Biochemist: The target is a DsrE family protein from Rhodospirillales.

Target sequence: MMRVMGITLADRSFERAHHAFVLAAGALALGREVVLFGGGLSVAALCRDWSSLDDVGLDQMFQSRGVAGFETLRSAIFELGGEVLACEAGMKASGLTQADLCPSVRICGVTTFLERTIDAQILSL

Starting nanobody sequence: QLQLVESGGGLVQAGGSMRLSCAASRNLDYYMTGWHRQAPGKQRELVAKIAGGRTWYADSVKGRFTISRDNTKNTVYLQMNSLKVEDTAVYYCAALSSISLQLYWGQGTQVTVSS

Predicted starting complex, target first:
Amino acid sequence: MMRVMGITLADRSFERAHHAFVLAAGALALGREVVLFGGGLSVAALCRDWSSLDDVGLDQMFQSRGVAGFETLRSAIFELGGEVLACEAGMKASGLTQADLCPSVRICGVTTFLERTIDAQILSL
Amino acid sequence: QLQLVESGGGLVQAGGSMRLSCAASRNLDYYMTGWHRQAPGKQRELVAKIAGGRTWYADSVKGRFTISRDNTKNTVYLQMNSLKVEDTAVYYCAALSSISLQLYWGQGTQVTVSS
């Protein structure tokens, strides 16, 4: 069994979130299990409406050049069973609730991420 | 650019078996492939997936369903045994390119399990 890939995010950067989703979708395409944790203000990347991220205009530019867009990548992650976690502290800091998140995202503490990623390959963006 | 066509669905009695096929328009060497289903009034859910010889199954189907792939025929299969009425759904084939990270869907095939 291949190692789980654990991925963490911490800020409002569109580019960092996009790259984290590239890594997550890529790992899923290779058949790996993925746990992605949005900490801090990065919970904005896990919302239905992600327009509050910094530099969201890059999404259109990426797609115009053949790079998979933010929604394309998120859809692949959710549809292929990526486990996506939003930090409770980050939700409070952002004034967000479960209703703001994409349906399959779970709110939890960082310890849930750490428990699920024991012996995992960890990437922090 | 990748086309997926499901076949094999239909009506079956509870306890019966059925095999779904998903024919791809090209070789699947760089794809993860899987099956989703959507029951009336419910959200679409992942049922099984296969990549690199590794398989995954939803808890509701473990031990009853088997996903397999024949790369020489560019075809993904879902063998469904011990079928239950709650397995009634439209079943969709999906493929994720490991290169472009695009997710492709088939049109779906209806499976109806009668008591």
């Amino acid at each position: 069994m291949m190692r789980v890939m654990g991925i963490t995010l911490a800020d409002r950067s569109f580019e960092r979130a996009h790259h984290a989703f590239v890594l997550a979708a890529g790992a899923l395409a290779l058949g790996r299990e993925v746990v992605l944790f949005g900490g801090g203000l990065s919970v904005a990347a896990l919302c239905r409406d992600w327009s509050s991220l910094d530099d969201v205009g890059l999404d259109q530019m990426f797609q115009s050049r053949g790079v998979a867009g933010f929604e394309t990548l998120r859809s692949a992650i959710f549809e292929l069973g990526g486990e996506v976690l939003a930090c409770e502290a980050g939700m409070k800091a952002s004034g967000l609730t479960q209703a703001d998140l994409c349906p399959s995202v779970r709110i939890c503490g960082v310890t849930t991420f750490l428990e699920r990623t024991i012996d995992a390959q960890i990437l922090s963006l | 650019q990748l086309q997926l066509v499901e076949s094999g669905g239909g009506l079956v009695q509870a306890g019966g078996s059925m095999r779904l096929s998903c024919a791809a328009s090209r070789n699947l060497d760089y794809y993860m492939t899987g099956w989703h289903r959507q029951a009336p009034g419910k959200q679409r859910e992942l049922v099984a997936k296969i990549a690199g010889g590794r398989t995954w199954y939803a808890d509701s189907v473990k031990g009853r369903f088997t996903i397999s792939r024949d790369n020489t025929k560019n075809t993904v299969y879902l063998q469904m045994n011990s079928l239950k009425v709650e397995d009634t759904a439209v079943y969709y084939c999906a493929a994720l390119s490991s290169i472009s990270l695009q997710l492709y869907w088939g049109q779906g095939t209806q499976v109806t399990v009668s008591s």

Structural biologist: All structures and binding changes here are computed rather than measured, and reflect how a prediction model rates each variant's interface.

Biochemist: The first round is L101Q, numbering sequentially along each chain. What does that leucine do?

Structural biologist: Leu101, in the binder's CDR3 loop, rests against the target's Val22, Ala25 and Leu73. With glutamine, the modelled interface deteriorates sharply, and no reliable binding arrangement emerges. A polar amide probably suits this greasy patch poorly.

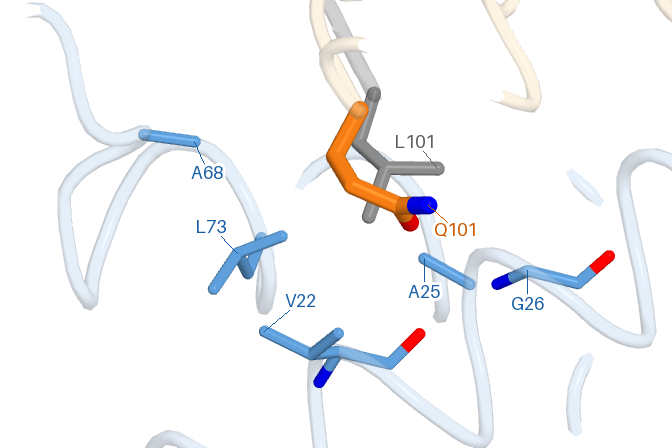
L101Q is shown with the old side chain in gray, the new one in orange, and target residues including Val22, Ala25 and Leu73 in blue. These views use one predicted model apiece and draw its polar contacts as dashes; only those that persist from model to model count as bonds in the text.

Biochemist: What about M32V, in CDR1?

Structural biologist: Met32 reaches the target's Leu28, Ala29, Gly31 and Leu80. The modelled interface deteriorates, leaving the binder's placement uncertain. Valine is shorter and branches close to the backbone, so it may not span the same gap.

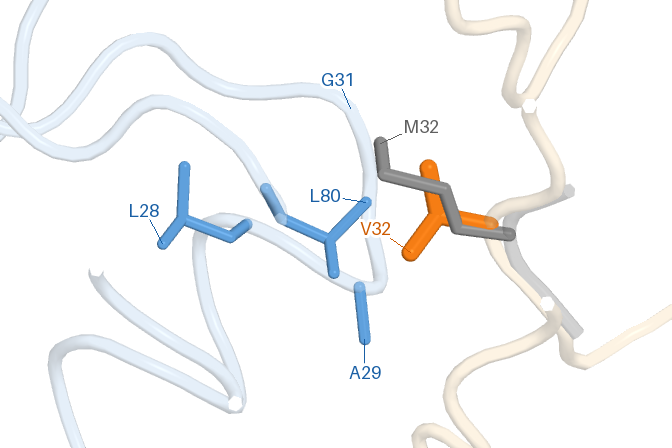
M32V is shown beside target Leu28, Ala29, Gly31 and Leu80.

Biochemist: How does R54T/L96E fare?

Structural biologist: Arg54 in CDR2 touches the target's Met2, while Leu96 in CDR3 meets its Ala29 and Leu80. The modelled interface deteriorates greatly, with no dependable contacts to inspect. Burying glutamate's charge against nonpolar residues could be costly, but either mutation might be responsible.

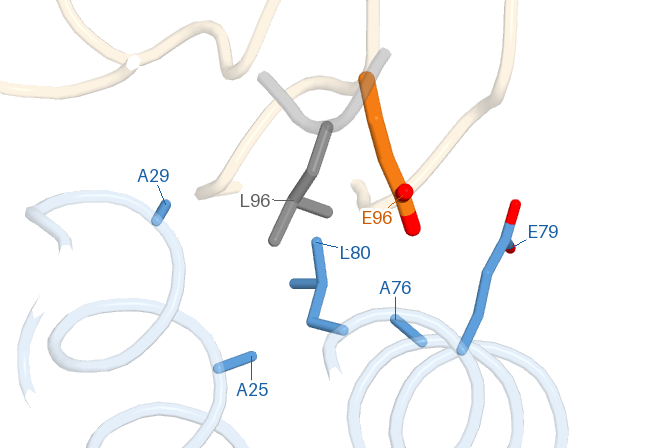
L96E is shown among target Ala25, Ala29, Ala76, Glu79 and Leu80.

Biochemist: And L101I/L103H, both in CDR3?

Structural biologist: Leu101 covers the patch around target Val22, and Leu103 lies against target Ala76, Glu79 and Leu80. There is a large deterioration in the modelled interface, and the docking becomes unclear. Altered branching at one site or added polarity at the other may spoil the fit.

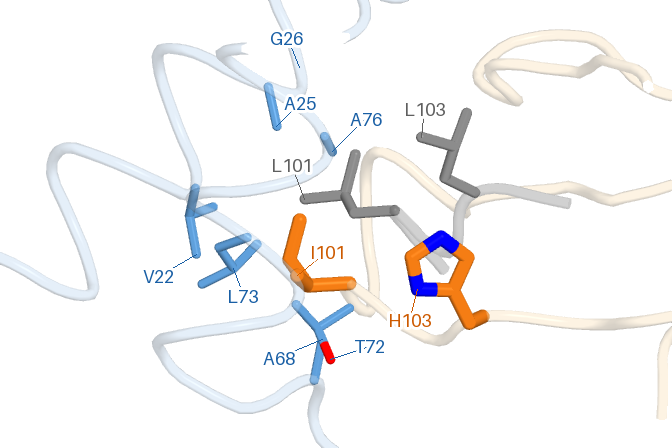
L101I/L103H is shown with target Val22, Ala25, Leu73 and Ala76.

Biochemist: What happens with M32V/L103Q?

Structural biologist: Both original side chains touch target Leu80, among their other partners. The modelled interface deteriorates severely, and the binder has no clear position. The loss exceeds that from M32V alone, suggesting that polar glutamine is a poor substitute for Leu103.

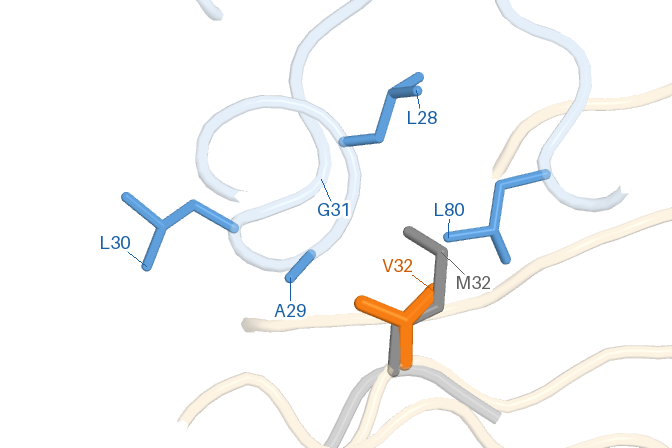
M32V is shown near target Leu28, Ala29, Leu30, Gly31 and Leu80.

Biochemist: What does L101M do?

Structural biologist: It replaces the leucine facing target Val22, Ala25 and Leu73 with another hydrophobic residue. The modelled interface deteriorates steeply, giving no trustworthy geometry. Hydrophobicity alone seems insufficient, perhaps because flexible, unbranched methionine fills the space differently.

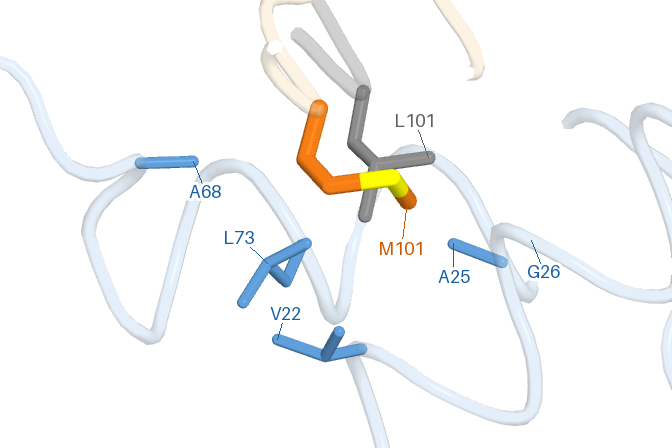
L101M is shown facing target Val22, Ala25, Ala68 and Leu73.

Biochemist: And L101V?

Structural biologist: The same leucine contacts are at stake. Again the modelled interface deteriorates sharply, and the binder cannot be placed reliably. Valine probably falls short of the surface that leucine reaches. The starting sequence remains the best design so far.

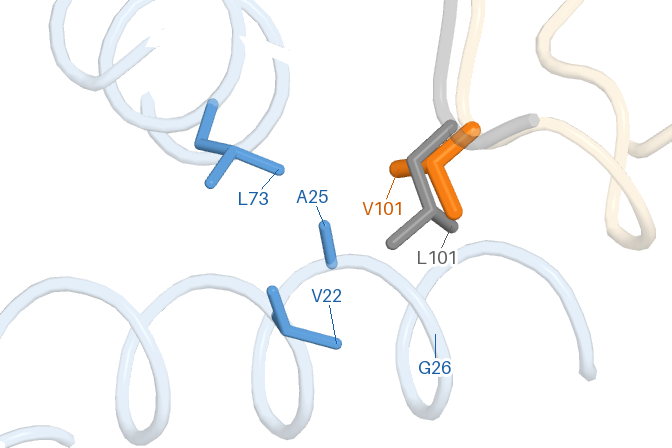
L101V is shown with target Val22, Ala25, Gly26 and Leu73.

Biochemist: The next round is Y30N. Where does that sit?

Structural biologist: Tyr30 is in CDR1 and makes no consistent contact with the target. The modelled interface improves, so Y30N is carried forward in the best design so far. Asparagine has no regular partner on the target either, so the contacts don't explain the gain.

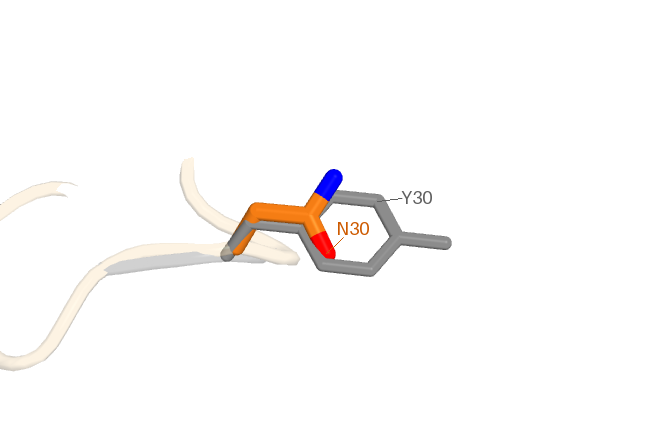
Y30N is shown with no target residue close enough to draw.

Biochemist: On that background, what about R54G/L96I?

Structural biologist: Arg54 leans on target Met2, and Leu96 on target Ala29 and Leu80. The modelled interface deteriorates greatly, with no convincing arrangement of the complex. Glycine removes a side chain and may loosen CDR2, while isoleucine moves a branch toward the backbone. Their effects can't be separated.

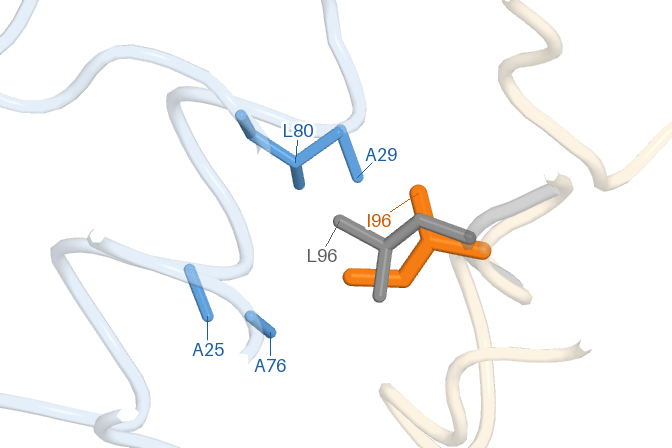
L96I is shown beside target Ala25, Ala29, Ala76 and Leu80.

Biochemist: What comes of M32L/T33V?

Structural biologist: At this stage Met32 touches target Leu28, Ala29 and Leu80, while its CDR1 neighbor Thr33 has no persistent target contact. The pair improves the modelled interface and joins Y30N in the best design so far.

Leu32 keeps the contacts with Ala29 and Leu80, Val33 makes no lasting contact, and the binder's Leu96 now also reaches target Ala76. The packing may have settled more favorably, though neither mutation can take the credit alone.

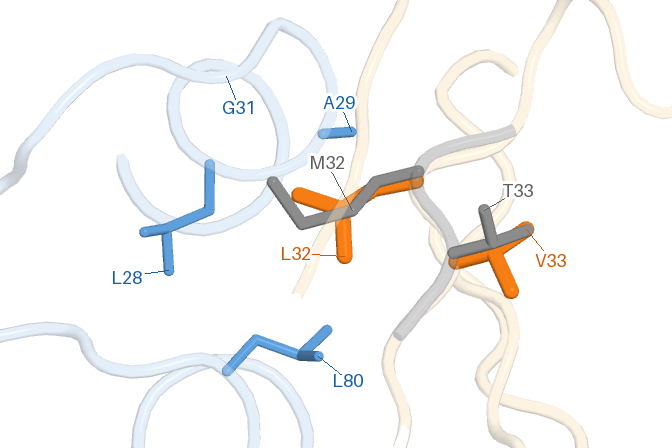
M32L/T33V is shown with target Leu28, Ala29, Gly31 and Leu80.

Biochemist: How about Q102I/L103H?

Structural biologist: In CDR3, Gln102 grazes target Gly66, Ala68 and Thr72, and Leu103 now rests on target Ala76 and Glu79. The modelled interface deteriorates badly.

Ile102 only brushes Ala68 and Thr72, while His103 meets Ala76 and Leu80 of the target. The binder's framework residue His36 touches Glu79 but loses its hydrogen bond to that residue's backbone, and binder Leu96 loses Ala76. Histidine may disturb the packing along this helix, which would fit the other losses involving position 103, but it is not tested alone.

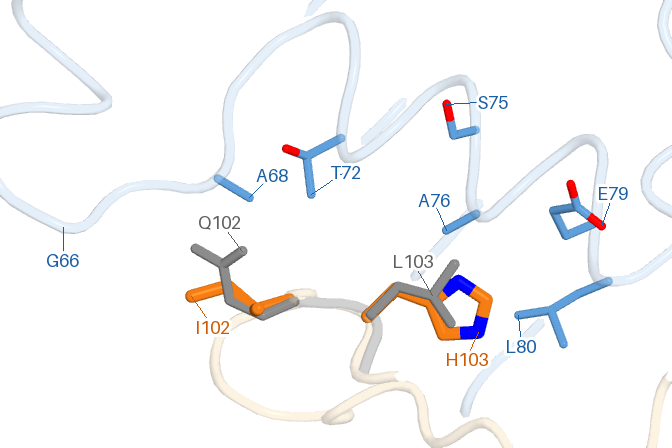
Q102I/L103H is shown near target Ala68, Thr72, Ala76, Glu79 and Leu80.

Biochemist: What is the effect of L96A?

Structural biologist: In the best design so far, Leu96 bridges target Ala29, Ala76 and Leu80. With alanine, the modelled interface deteriorates drastically and the binding geometry is unresolved. A lone methyl group probably leaves a hollow between these helical residues.

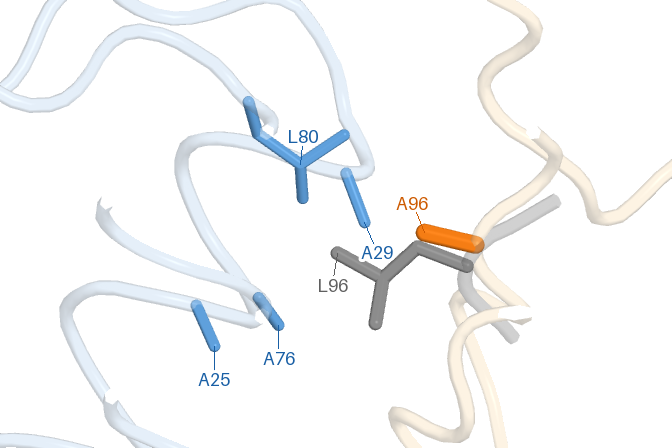
L96A is shown among target Ala25, Ala29, Ala76 and Leu80.

Biochemist: And S98F, also in CDR3?

Structural biologist: Ser98 makes only glancing contact with target Ala29. A large deterioration of the modelled interface follows, with no credible docking. The rigid aromatic ring may be too bulky for the space.

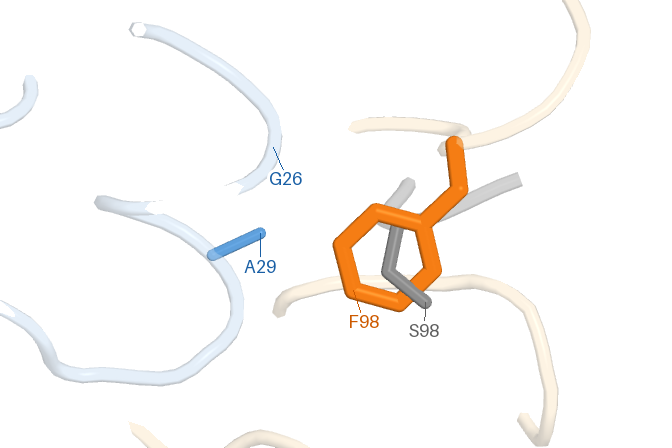
S98F is shown next to target Gly26 and Ala29.

Biochemist: What does the round with L96F show?

Structural biologist: This again changes the leucine between target Ala29, Ala76 and Leu80. The modelled interface deteriorates sharply, and the ring's contacts can't be established. Since both alanine and phenylalanine lose, the site appears to need a particular size and shape.

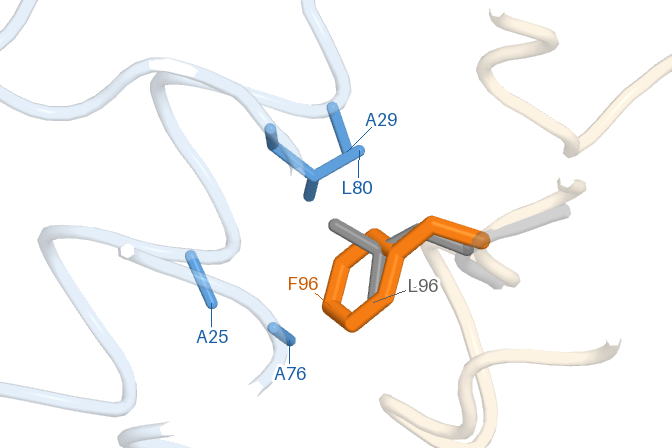
L96F is shown with target Ala25, Ala29, Ala76 and Leu80.

Biochemist: How does Q102L compare?

Structural biologist: Gln102 skims target Gly66, Ala68 and Thr72. The modelled interface is essentially unchanged, so glutamine stays. Leu102 settles against Ala68, but binder Leu96 loses its contact with target Ala76, and the two changes may offset each other.

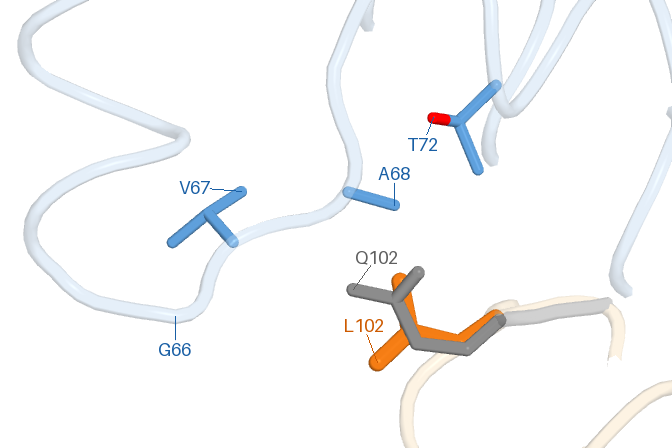
Q102L is shown beside target Gly66, Val67, Ala68 and Thr72.

Biochemist: What about S98Q?

Structural biologist: The short Ser98 only just reaches target Ala29. Here the modelled interface improves, and S98Q enters the best design so far. Gln98 forms a hydrogen bond to the backbone of Ala29 and lies against both that residue and target Leu30. Its flexible side chain probably supplies the reach serine lacks without the bulk of a ring.

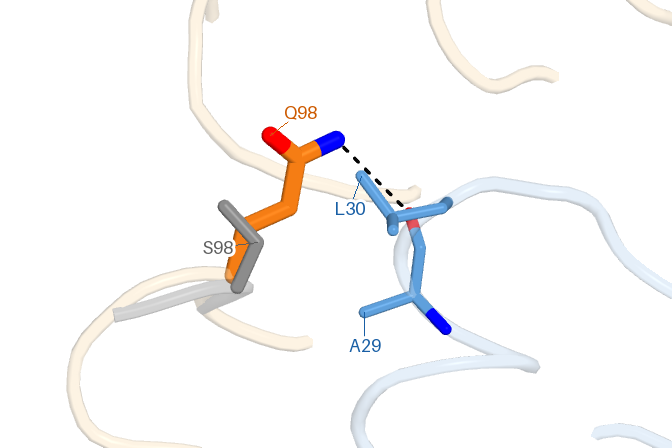
S98Q is shown with target Ala29 and Leu30.

Biochemist: And L32T?

Structural biologist: Leu32 contacts target Ala29 and Leu80. The modelled interface deteriorates, so leucine is retained. Thr32 still touches Ala29 and adds a hydrogen bond to its backbone, but loses Leu80. The new bond apparently fails to repay the lost hydrophobic packing, consistent with the earlier loss from similarly short valine.

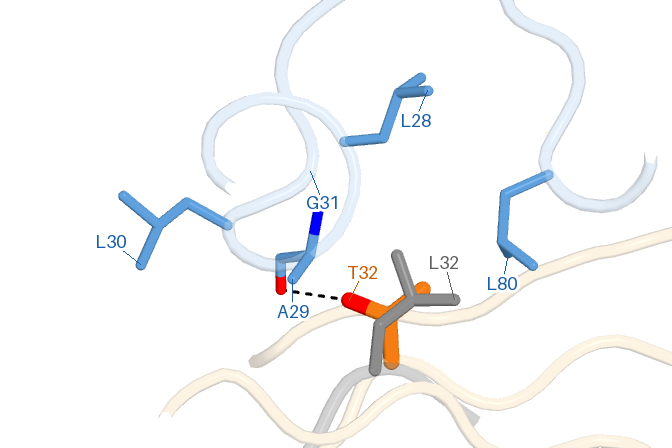
L32T is shown near target Leu28, Ala29, Leu30 and Leu80.

Biochemist: Which design is best overall?

Structural biologist: The one carrying Y30N/M32L/T33V/S98Q. Its modelled interface is greatly improved over the start and is predicted with confidence.

Final sequence: QLQLVESGGGLVQAGGSMRLSCAASRNLDNYLVGWHRQAPGKQRELVAKIAGGRTWYADSVKGRFTISRDNTKNTVYLQMNSLKVEDTAVYYCAALSQISLQLYWGQGTQVTVSS

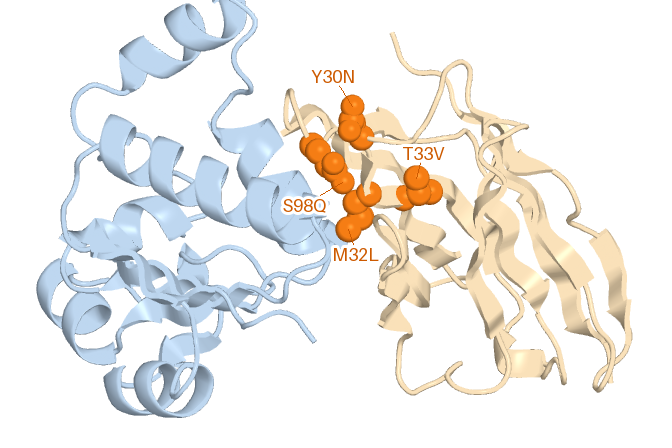
The whole final complex is shown with the target in pale blue, the binder in pale orange, and the side chains of Y30N/M32L/T33V/S98Q as orange spheres.

Biochemist: So what does this target want from a binder?

Structural biologist: The predictions favor closely fitting leucines on the target's largely nonpolar helical surface. Binder Leu101 covers target Val22, Ala25 and Leu73. Binder Leu96 and Leu32 share target Ala29 and Leu80, and binder Leu103 meets target Ala76 and Glu79. The evidence for leucine is most direct at 96 and 101, where even hydrophobic single replacements lose heavily.

Beside this core, the predictions favor glutamine at binder position 98, within hydrogen-bonding reach of the target's backbone. They also favor Asn30, and Val33 together with Leu32, although neither Asn30 nor Val33 consistently touches the target. Position 102 accepts glutamine or leucine.

Several unchanged binder residues complete the modelled interface, though no round tests them. Arg44 forms a salt bridge with target Glu79, His36 bonds to that residue's backbone, and Trp105 lies against it. The binder's Leu46 touches target Leu80, whose backbone accepts a hydrogen bond from binder Lys49.

The predictions argue against shrinking, enlarging or adding polarity to the core leucines, against short branched residues at 32, and against a bulky ring at 98.